# Mutating a helical minibinder against a RimJ/RimL acetyltransferase

The target is a RimJ/RimL family protein N-acetyltransferase from Lysinibacter cavernae: MTEPLHTERLMLRLMRADDLNDIYSYQSDPDACRYLPYEPRSREAVRQNLEVHSKRNTIAEPGDYLRLAIQSRLTSKVLGELYFRLDSTVNRSAEVGWALHPEQHGKGFAAEAASALLDFAFDRVGIHRIFAKLDVRNSASAELCTRLGMRREALFIDDEFAKGEWTSTAIYAVLEREWAARQS

The starting binder has 65 residues: RLDRLRAALRRQLDFAREEARKRGDRRARRELAEIIRAFERSRGNERAYLEARRRFFRFERRYFF

In silico complex, binder last:
């Protein structure tokens, strides 16, 4: 992806080194990381990861990914992030994910950002099926998946041991034809 | 084709291993070594390939994301 995606209030673009302070503010927050597969990050870990992510701009092989900053058009602050990973070229499937700064919840930003990402995936990348994997306790993300028209297709009970406890995974998915039918 | 898929995953594993080495992260390097061993046993075995890939994608989300 070489051009940003634009929405009413947001610009979605590749992460860059200048995003460090904004991204660190939520990746270091225990509440923001509660349902993520990692512990709150140190500033150095965020910096090292940004160096890797900022160079990932190609989607050609399974495992290729984009990490996108969700940037406010009004304030220029990075409010959170999107994740897109090509899962299968043969089946044309991809995984998506998102995270917002806790103070940015409840304003429709995640839905606005995720909708634009799904449009990009279906229209520009040519994806047939998009799925999201989330901790079953993450009710906010589950509600977002439902608002996006994604079906819960699987529940794996105690399928991961993470951060000192057994956790369960839900999988939500949507097909290109289902997305097209919604006319959003 | 399995061979092309394994080649792509090999490149991704090699990149991650080198990054963990640069960071001096011994725990990450040991975990990657285990995933790489599982990957090497996946020659001619699509199910084993998918399992190694699943382990690697999970590792990437924990370590890099």
């Amino acid at each position: 992806m070489t051009e940003p995606l634009h929405t009413e209030r947001l610009m979605l673009r590749l992460m860059r080194a200048d995003d460090l302070n904004d991204i660190y503010s939520y990746q270091s927050d225990p509440d923001a990381c509660r349902y993520l597969p990692y512990e709150p990050r140190s500033r150095e870990a965020v910096r090292q990861n940004l160096e890797v992510h900022s160079k990932r701009n190609t989607i050609a092989e399974p495992g290729d990914y984009l990490r996108l900053a969700i940037q406010s058009r009004l304030t220029s602050k990075v409010l959170g992030e999107l994740y897109f990973r090509l899962d299968s070229t043969v089946n044309r499937s991809a995984e998506v994910g998102w995270a917002l700064h806790p103070e940015q919840h409840g304003k429709g930003f995640a839905a606005e950002a995720a909708s634009a990402l799904l449009d990009f995936a279906f229209d520009r990348v040519g994806i047939h099926r998009i799925f999201a994997k989330l901790d079953v306790r993450n009710s906010a993300s589950a509600e977002l998946c439902t608002r996006l028209g994604m079906r819960r297709e699987a529940l794996f009970i105690d399928d991961e041991f993470a951060k000192g406890e057994w956790t369960s995974t839900a999988i939500y998915a949507v097909l290109e034809r289902e997305w097209a039918a919604r006319q959003s | 084709r399995l061979d092309r898929l394994r080649a792509a995953l090999r490149r991704q594993l090699d990149f991650a291993r080198e990054e963990a080495r640069k960071r001096g992260d011994r725990r990450a390097r040991r975990e990657l070594a285990e995933i790489i061993r599982a990957f090497e046993r996946s020659r001619g075995n699509e199910r084993a390939y998918l399992e190694a890939r699943r382990r690697f994608f999970r590792f990437e989300r924990r370590y890099f994301f």

The binder's first helix lies along the target's Gln48–Val52 stretch and Glu61–Pro62 loop. Its third helix and tail meet strands bearing the target's Tyr65, Arg67, Tyr83, Arg85 and Glu95. Every structure and outcome here is computed, so however plausible, none is a measurement.

Each design mutates the template, meaning the best binder so far.

## Gln12Asn, Tyr63Gln and Phe65Val

Would binding be better or worse with asparagine in place of Gln12, glutamine in place of Tyr63 and valine in place of Phe65? Far worse, the prediction says.

In the template, Gln12 hydrogen-bonds to the target's Pro62 backbone, and Phe65 nestles among its His53, Tyr65, Arg67 and Tyr83. The variant has no reliable placement, so the cause is unclear.

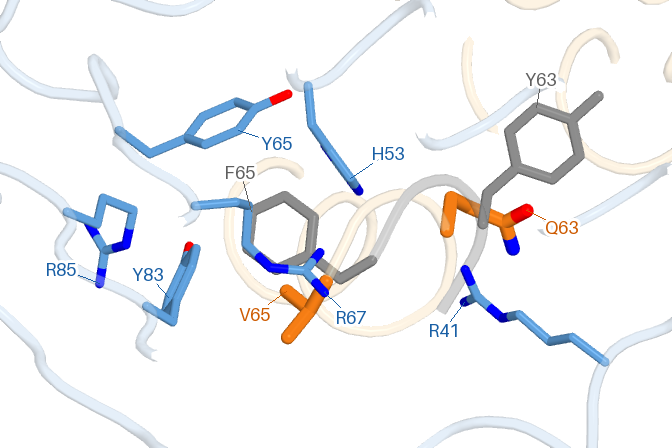
Phe65Val and Tyr63Gln, old side chains gray and new ones orange, with the target's Arg41, Tyr65 and Tyr83 in blue. Only one of the repeated predictions is pictured each time, with dashes for its possible hydrogen bonds; some don't hold up in repeat predictions, and the text doesn't count them.

## Glu18Ala and Phe57Trp

Do alanine in place of Glu18 and tryptophan in place of Phe57 hold the target more firmly? Yes, more firmly in the model.

Position 18 makes no lasting contact either way. Trp57 keeps phenylalanine's contacts with the target's Gly63 and Arg85 and also reaches Pro62 and Asp87. The broader ring may help, though it isn't tested alone. This becomes the template.

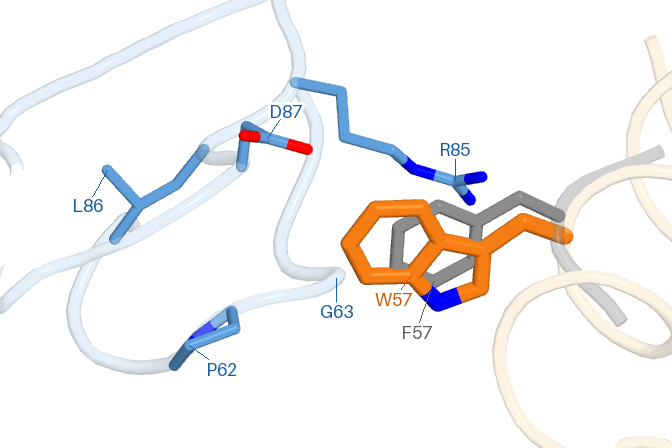
Phe57Trp with the target's Pro62, Gly63, Arg85 and Asp87.

## Arg23Ser and Arg58Asp

Do serine in place of Arg23 and aspartate in place of Arg58 compromise binding? Yes, predicted binding drops sharply.

Arg23 hydrogen-bonds to the target's Gln48 and Asn49, while short serine only grazes Gln48. Asp58 loses touch with the target's Glu160, plausibly through charge repulsion.

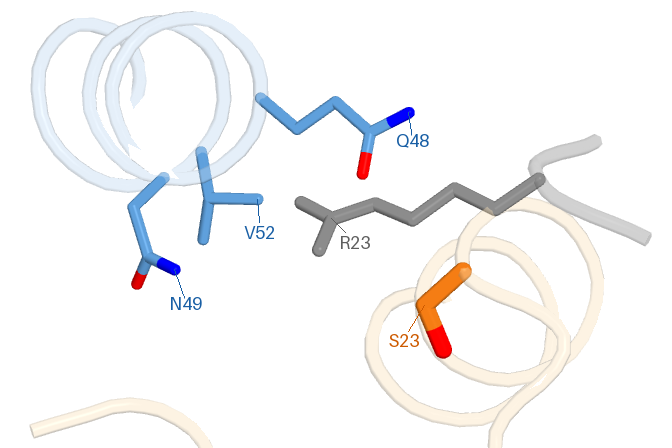
Arg23Ser with the target's Gln48, Asn49 and Val52.

## Arg53Ser, Glu60Tyr and Phe64Leu

Is binding better or worse with serine in place of Arg53, tyrosine in place of Glu60 and leucine in place of Phe64? Much worse, by prediction.

Ser53 gives up a salt bridge to the target's Asp87. Tyr60 trades salt bridges with the target's Arg56 and Arg85 for hydrogen bonds to Arg56 and Tyr65. Leu64 loses the target's Val52 and Asn49. Any of these could contribute.

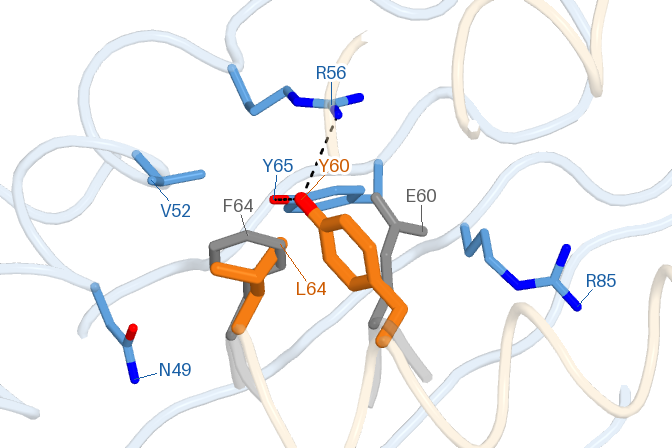
Phe64Leu and Glu60Tyr with the target's Val52, Arg56, Tyr65 and Arg85.

## Glu19Leu and Phe65Tyr

Is the grip firmer with leucine in place of Glu19 and tyrosine in place of Phe65? No, it is expected to be far looser.

Glu19 normally rests against the target's Val52. Tyrosine's hydroxyl may fit poorly in the tail's pocket, but without a dependable pose that is conjecture.

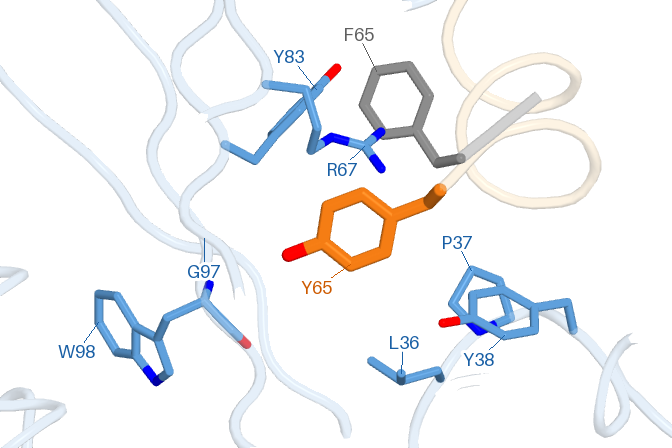
Phe65Tyr with the target's Tyr38, Arg67, Tyr83 and Trp98.

## Arg47Ala, Arg58Lys and Phe64Leu

Does binding suffer with alanine in place of Arg47, lysine in place of Arg58 and leucine in place of Phe64? No, it roughly matches the template in the model.

Position 47 stays out of contact. Lys58 forms a salt bridge with the target's Glu160, which arginine only brushes, while Leu64 again loses Val52 and Asn49. Gain and loss may cancel, and the template stays.

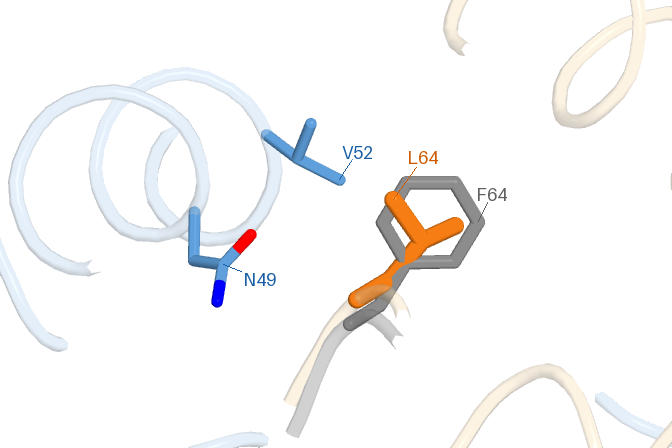
Phe64Leu with the target's Asn49 and Val52.

## Arg23Lys, Glu60Trp and Tyr63Val

Would lysine in place of Arg23, tryptophan in place of Glu60 and valine in place of Tyr63 help or hurt? They are predicted to hurt badly.

Lys23 keeps the target's Asn49 but drops Gln48. Trp60 leans on the target's Tyr65, with glutamate's salt bridges gone. Position 63 remains marginal, so the lost polar contacts seem likelier causes.

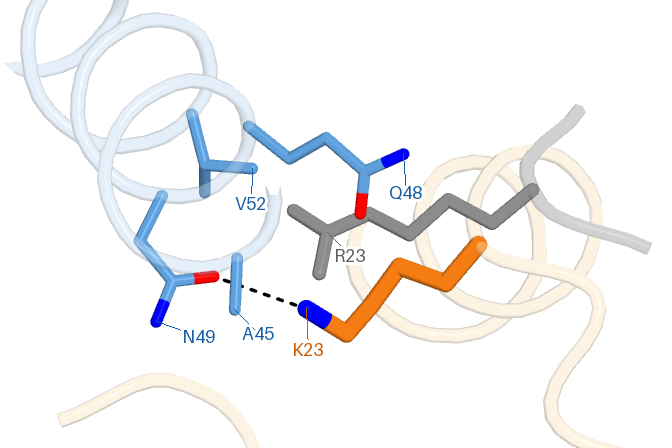
Arg23Lys with the target's Gln48 and Asn49.

## Arg58Tyr and Glu60Phe

Do tyrosine in place of Arg58 and phenylalanine in place of Glu60 tighten the hold? No, the modelled hold is about as firm.

Tyr58 lies against the target's Pro37 and Glu160, and Phe60 against its Tyr65. This packing may offset the missing salt bridges at position 60. The template is unchanged.

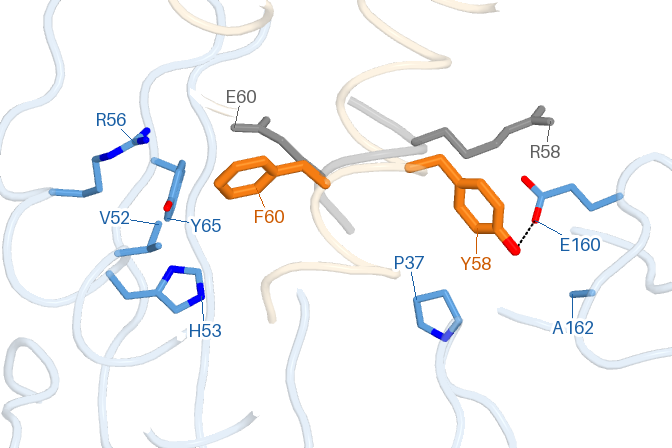
Glu60Phe and Arg58Tyr with the target's Pro37, Tyr65 and Glu160.

## Arg1His, Ala8Asp and Glu60Leu

Do histidine in place of Arg1, aspartate in place of Ala8 and leucine in place of Glu60 weaken binding? Yes, the computed binding is weaker.

Position 1 has little contact to lose. Asp8 puts an acid near the target's Glu61 and loses alanine's snug contact there. Leu60 offers neither salt bridges nor steady packing.

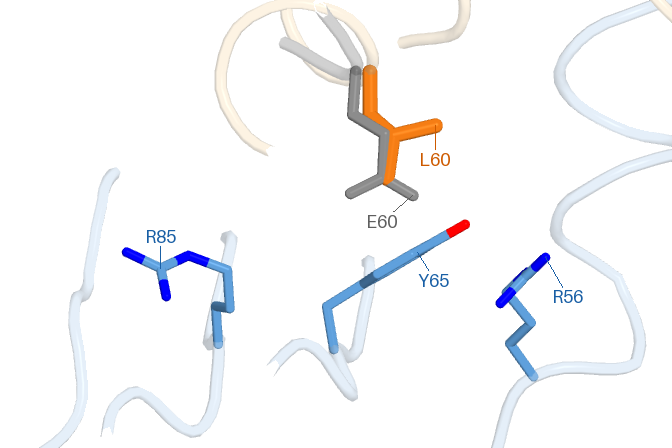
Glu60Leu with the target's Arg56, Tyr65 and Arg85.

## Arg58Lys, Arg61Lys and Phe65Val

Is binding better or worse with lysine in place of both Arg58 and Arg61, and valine in place of Phe65? Better, according to the prediction.

Lys58 pairs with the target's Glu160. Lys61 keeps arginine's salt bridge to the target's Glu95 and adds packing against Tyr83. Val65 still touches the target's Tyr65, Arg67 and Tyr83, and its backbone bonds to Arg41 instead of Gln27.

Valine is evidently acceptable here, which casts suspicion on its companions in the first design. All three mutations enter the template.

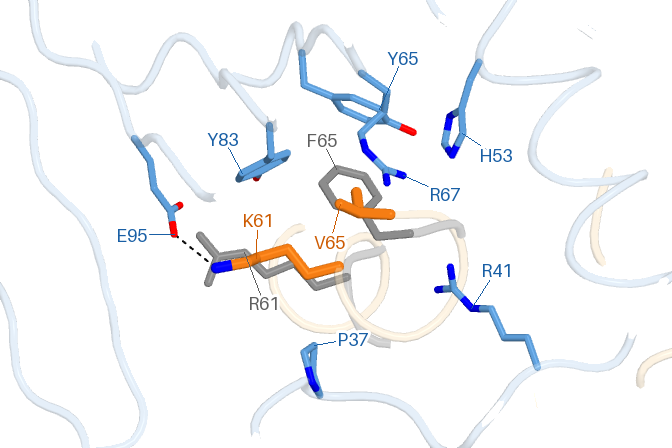
Phe65Val and Arg61Lys with the target's Arg41, Arg67, Tyr83 and Glu95.

## Glu19Leu, Arg23Lys and Lys61Tyr

Is the target held more firmly with leucine in place of Glu19, lysine in place of Arg23 and tyrosine in place of Lys61? No, far less firmly in the model.

Leu19 still meets the target's Val52, and Lys23 its Gln48 and Asn49. Tyr61 packs against the target's Pro37 and Tyr83 but forfeits the Glu95 salt bridge, a plausible cause.

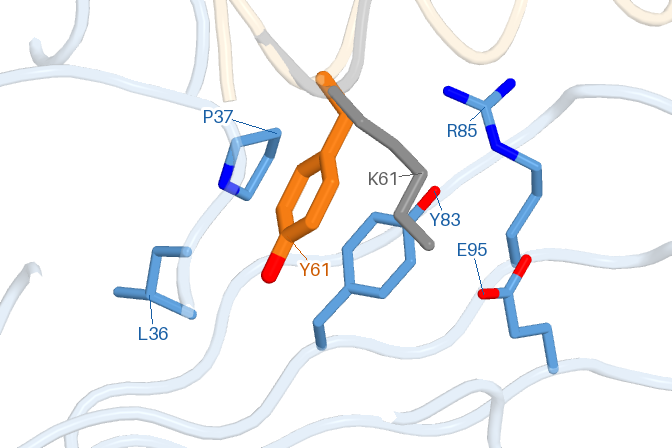
Lys61Tyr with the target's Pro37, Tyr83 and Glu95.

## Arg23Asp and Val65His

Do aspartate in place of Arg23 and histidine in place of Val65 compromise binding? Yes, severely, by prediction.

No trustworthy pose emerges. Aspartate may be too short to bond with the target's Asn49, and histidine too polar for valine's pocket.

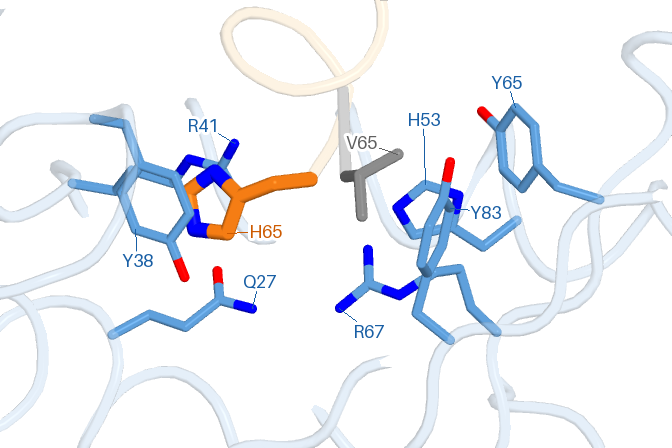
Val65His, laid onto the template's pose, with the target's Tyr65, Arg67 and Tyr83.

## Gln12Asn and Lys61Gly

Would binding be better or worse with asparagine in place of Gln12 and glycine in place of Lys61? It is expected to be far worse.

The shorter Asn12 misses the target's Pro62 backbone. Gly61 has no side chain for the target's Glu95 or Tyr83, and may also loosen the helix.

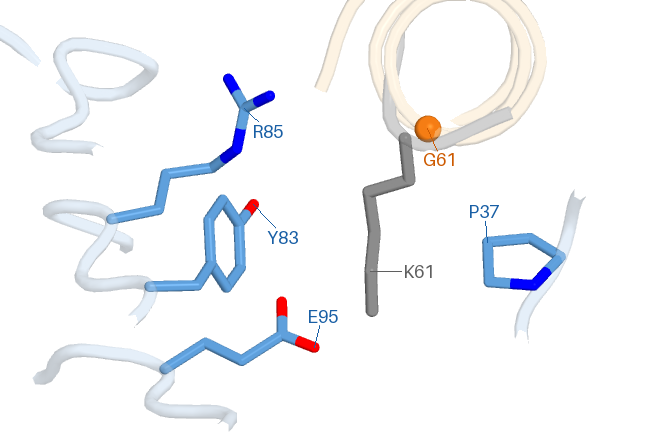
Lys61Gly with the target's Tyr83 and Glu95.

## Arg23Asp and Tyr63Phe

Do aspartate in place of Arg23 and phenylalanine in place of Tyr63 firm up binding? No, predicted binding is much weaker.

Asp23 still touches the target's Gln48, but hydrogen bonds to its Asn49 vanish from binder positions 23, 63 and 64. That suggests Asn49 is an important anchor.

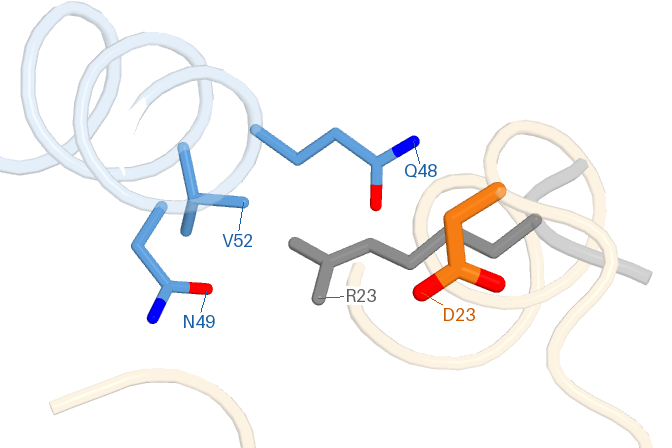
Arg23Asp with the target's Gln48 and Asn49.

## Ala8Ile, Glu51Arg and Trp57Ile

Does binding suffer with isoleucine in place of Ala8, arginine in place of Glu51 and isoleucine in place of Trp57? No, it improves in the model.

Ile8 rests on the target's Glu61 as alanine does, and position 51 stays out of contact. Of tryptophan's partners, Ile57 keeps only the target's Arg85. The binder's Arg53 regains its salt bridge to the target's Asp87, while Glu60 loses its own to Arg85. The contacts don't clearly explain the gain. This becomes the template.

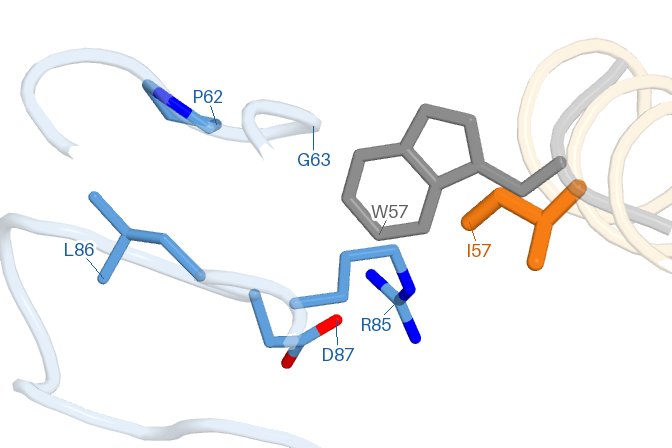
Trp57Ile with the target's Pro62, Arg85 and Asp87.

## Ile57Asp, Tyr63Glu and Phe64Ser

Would aspartate in place of Ile57, glutamate in place of Tyr63 and serine in place of Phe64 help or hurt? They hurt greatly, the prediction says.

The binder finds no convincing position. Removing the nonpolar side chains that cover the target's Arg85 and Val52 may be responsible.

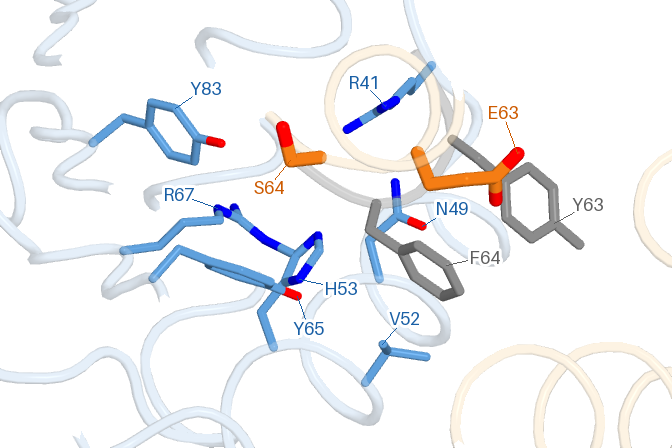
Phe64Ser and Tyr63Glu with the target's Arg41, Asn49 and Val52.

## Ile8Lys, Arg23Tyr and Val65Gln

Is the hold firmer with lysine in place of Ile8, tyrosine in place of Arg23 and glutamine in place of Val65? No, it is computed to be far looser.

The pose is too uncertain to read. Lysine could suit the target's Glu61, but Arg23's bonding group and the nonpolar tail both go.

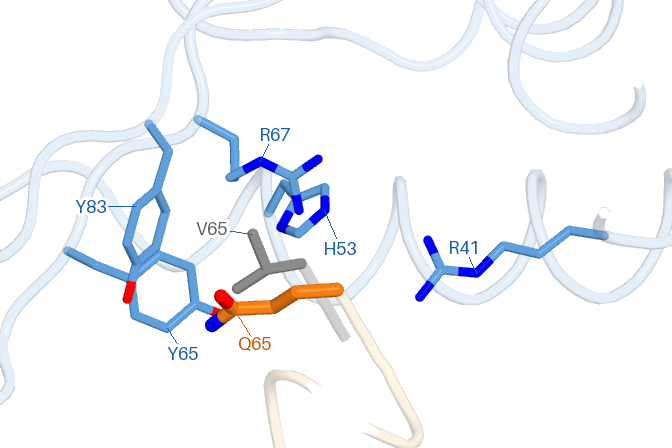
Val65Gln with the target's Tyr65, Arg67 and Tyr83.

## Gln12Tyr and Val65Ser

Do tyrosine in place of Gln12 and serine in place of Val65 compromise binding? Yes, predicted binding falls steeply.

Again no pose is credible. Tyrosine may not reproduce glutamine's bond to the target's Pro62, and serine offers its aromatic pocket little to pack against.

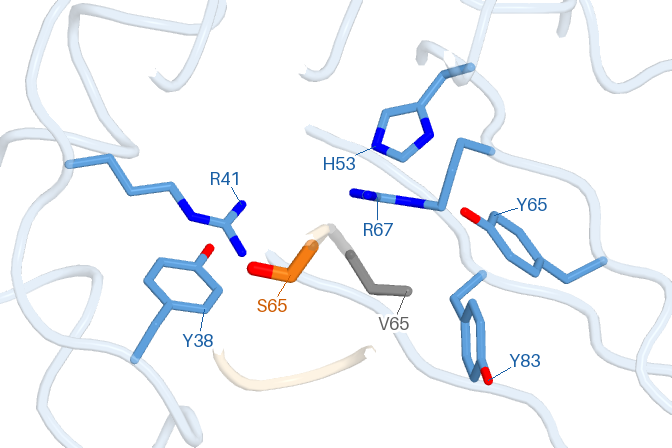
Val65Ser, laid onto the template's pose, with the target's Tyr65, Arg67 and Tyr83.

## The best design and what the target wants

The best design carries Ile8, Ala18, Arg51, Ile57, Lys58, Lys61 and Val65: RLDRLRAILRRQLDFARAEARKRGDRRARRELAEIIRAFERSRGNERAYLRARRRFIKFEKRYFV

It is predicted to bind far better than the start, with a confidently modelled interface.

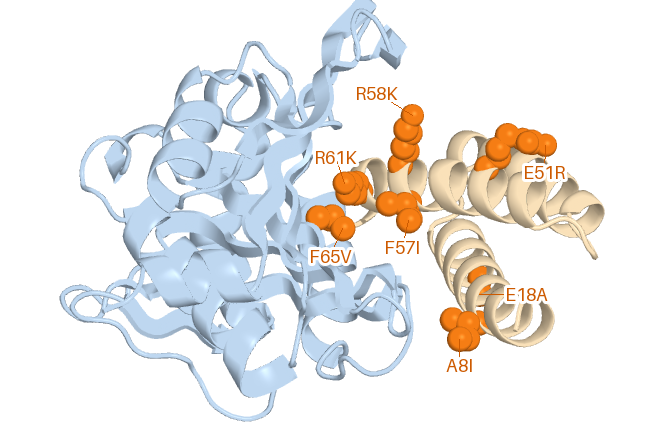
The final complex, target pale blue and binder pale orange, with side chains that differ from the start as orange spheres.

Mutations always come in groups, so each preference is an inference. On the first helix, the predictions favor Gln12 for the target's Pro62 backbone, Arg23 for its Gln48 and Asn49, and a nonpolar residue at 8.

On the third helix, they favor lysines at 58 and 61, facing the target's Glu160 and Glu95, and a hydrophobic residue at 57 over its Arg85. Binder positions 62 to 65 supply backbone hydrogen bonds, with Phe64 covering the target's Val52 and Val65 packing against its Tyr65, Arg67 and Tyr83.

The predictions discourage replacing Gln12 or Arg23, removing the positive charge at 61, putting acids at 8 or 58, and ending the chain with a polar side chain.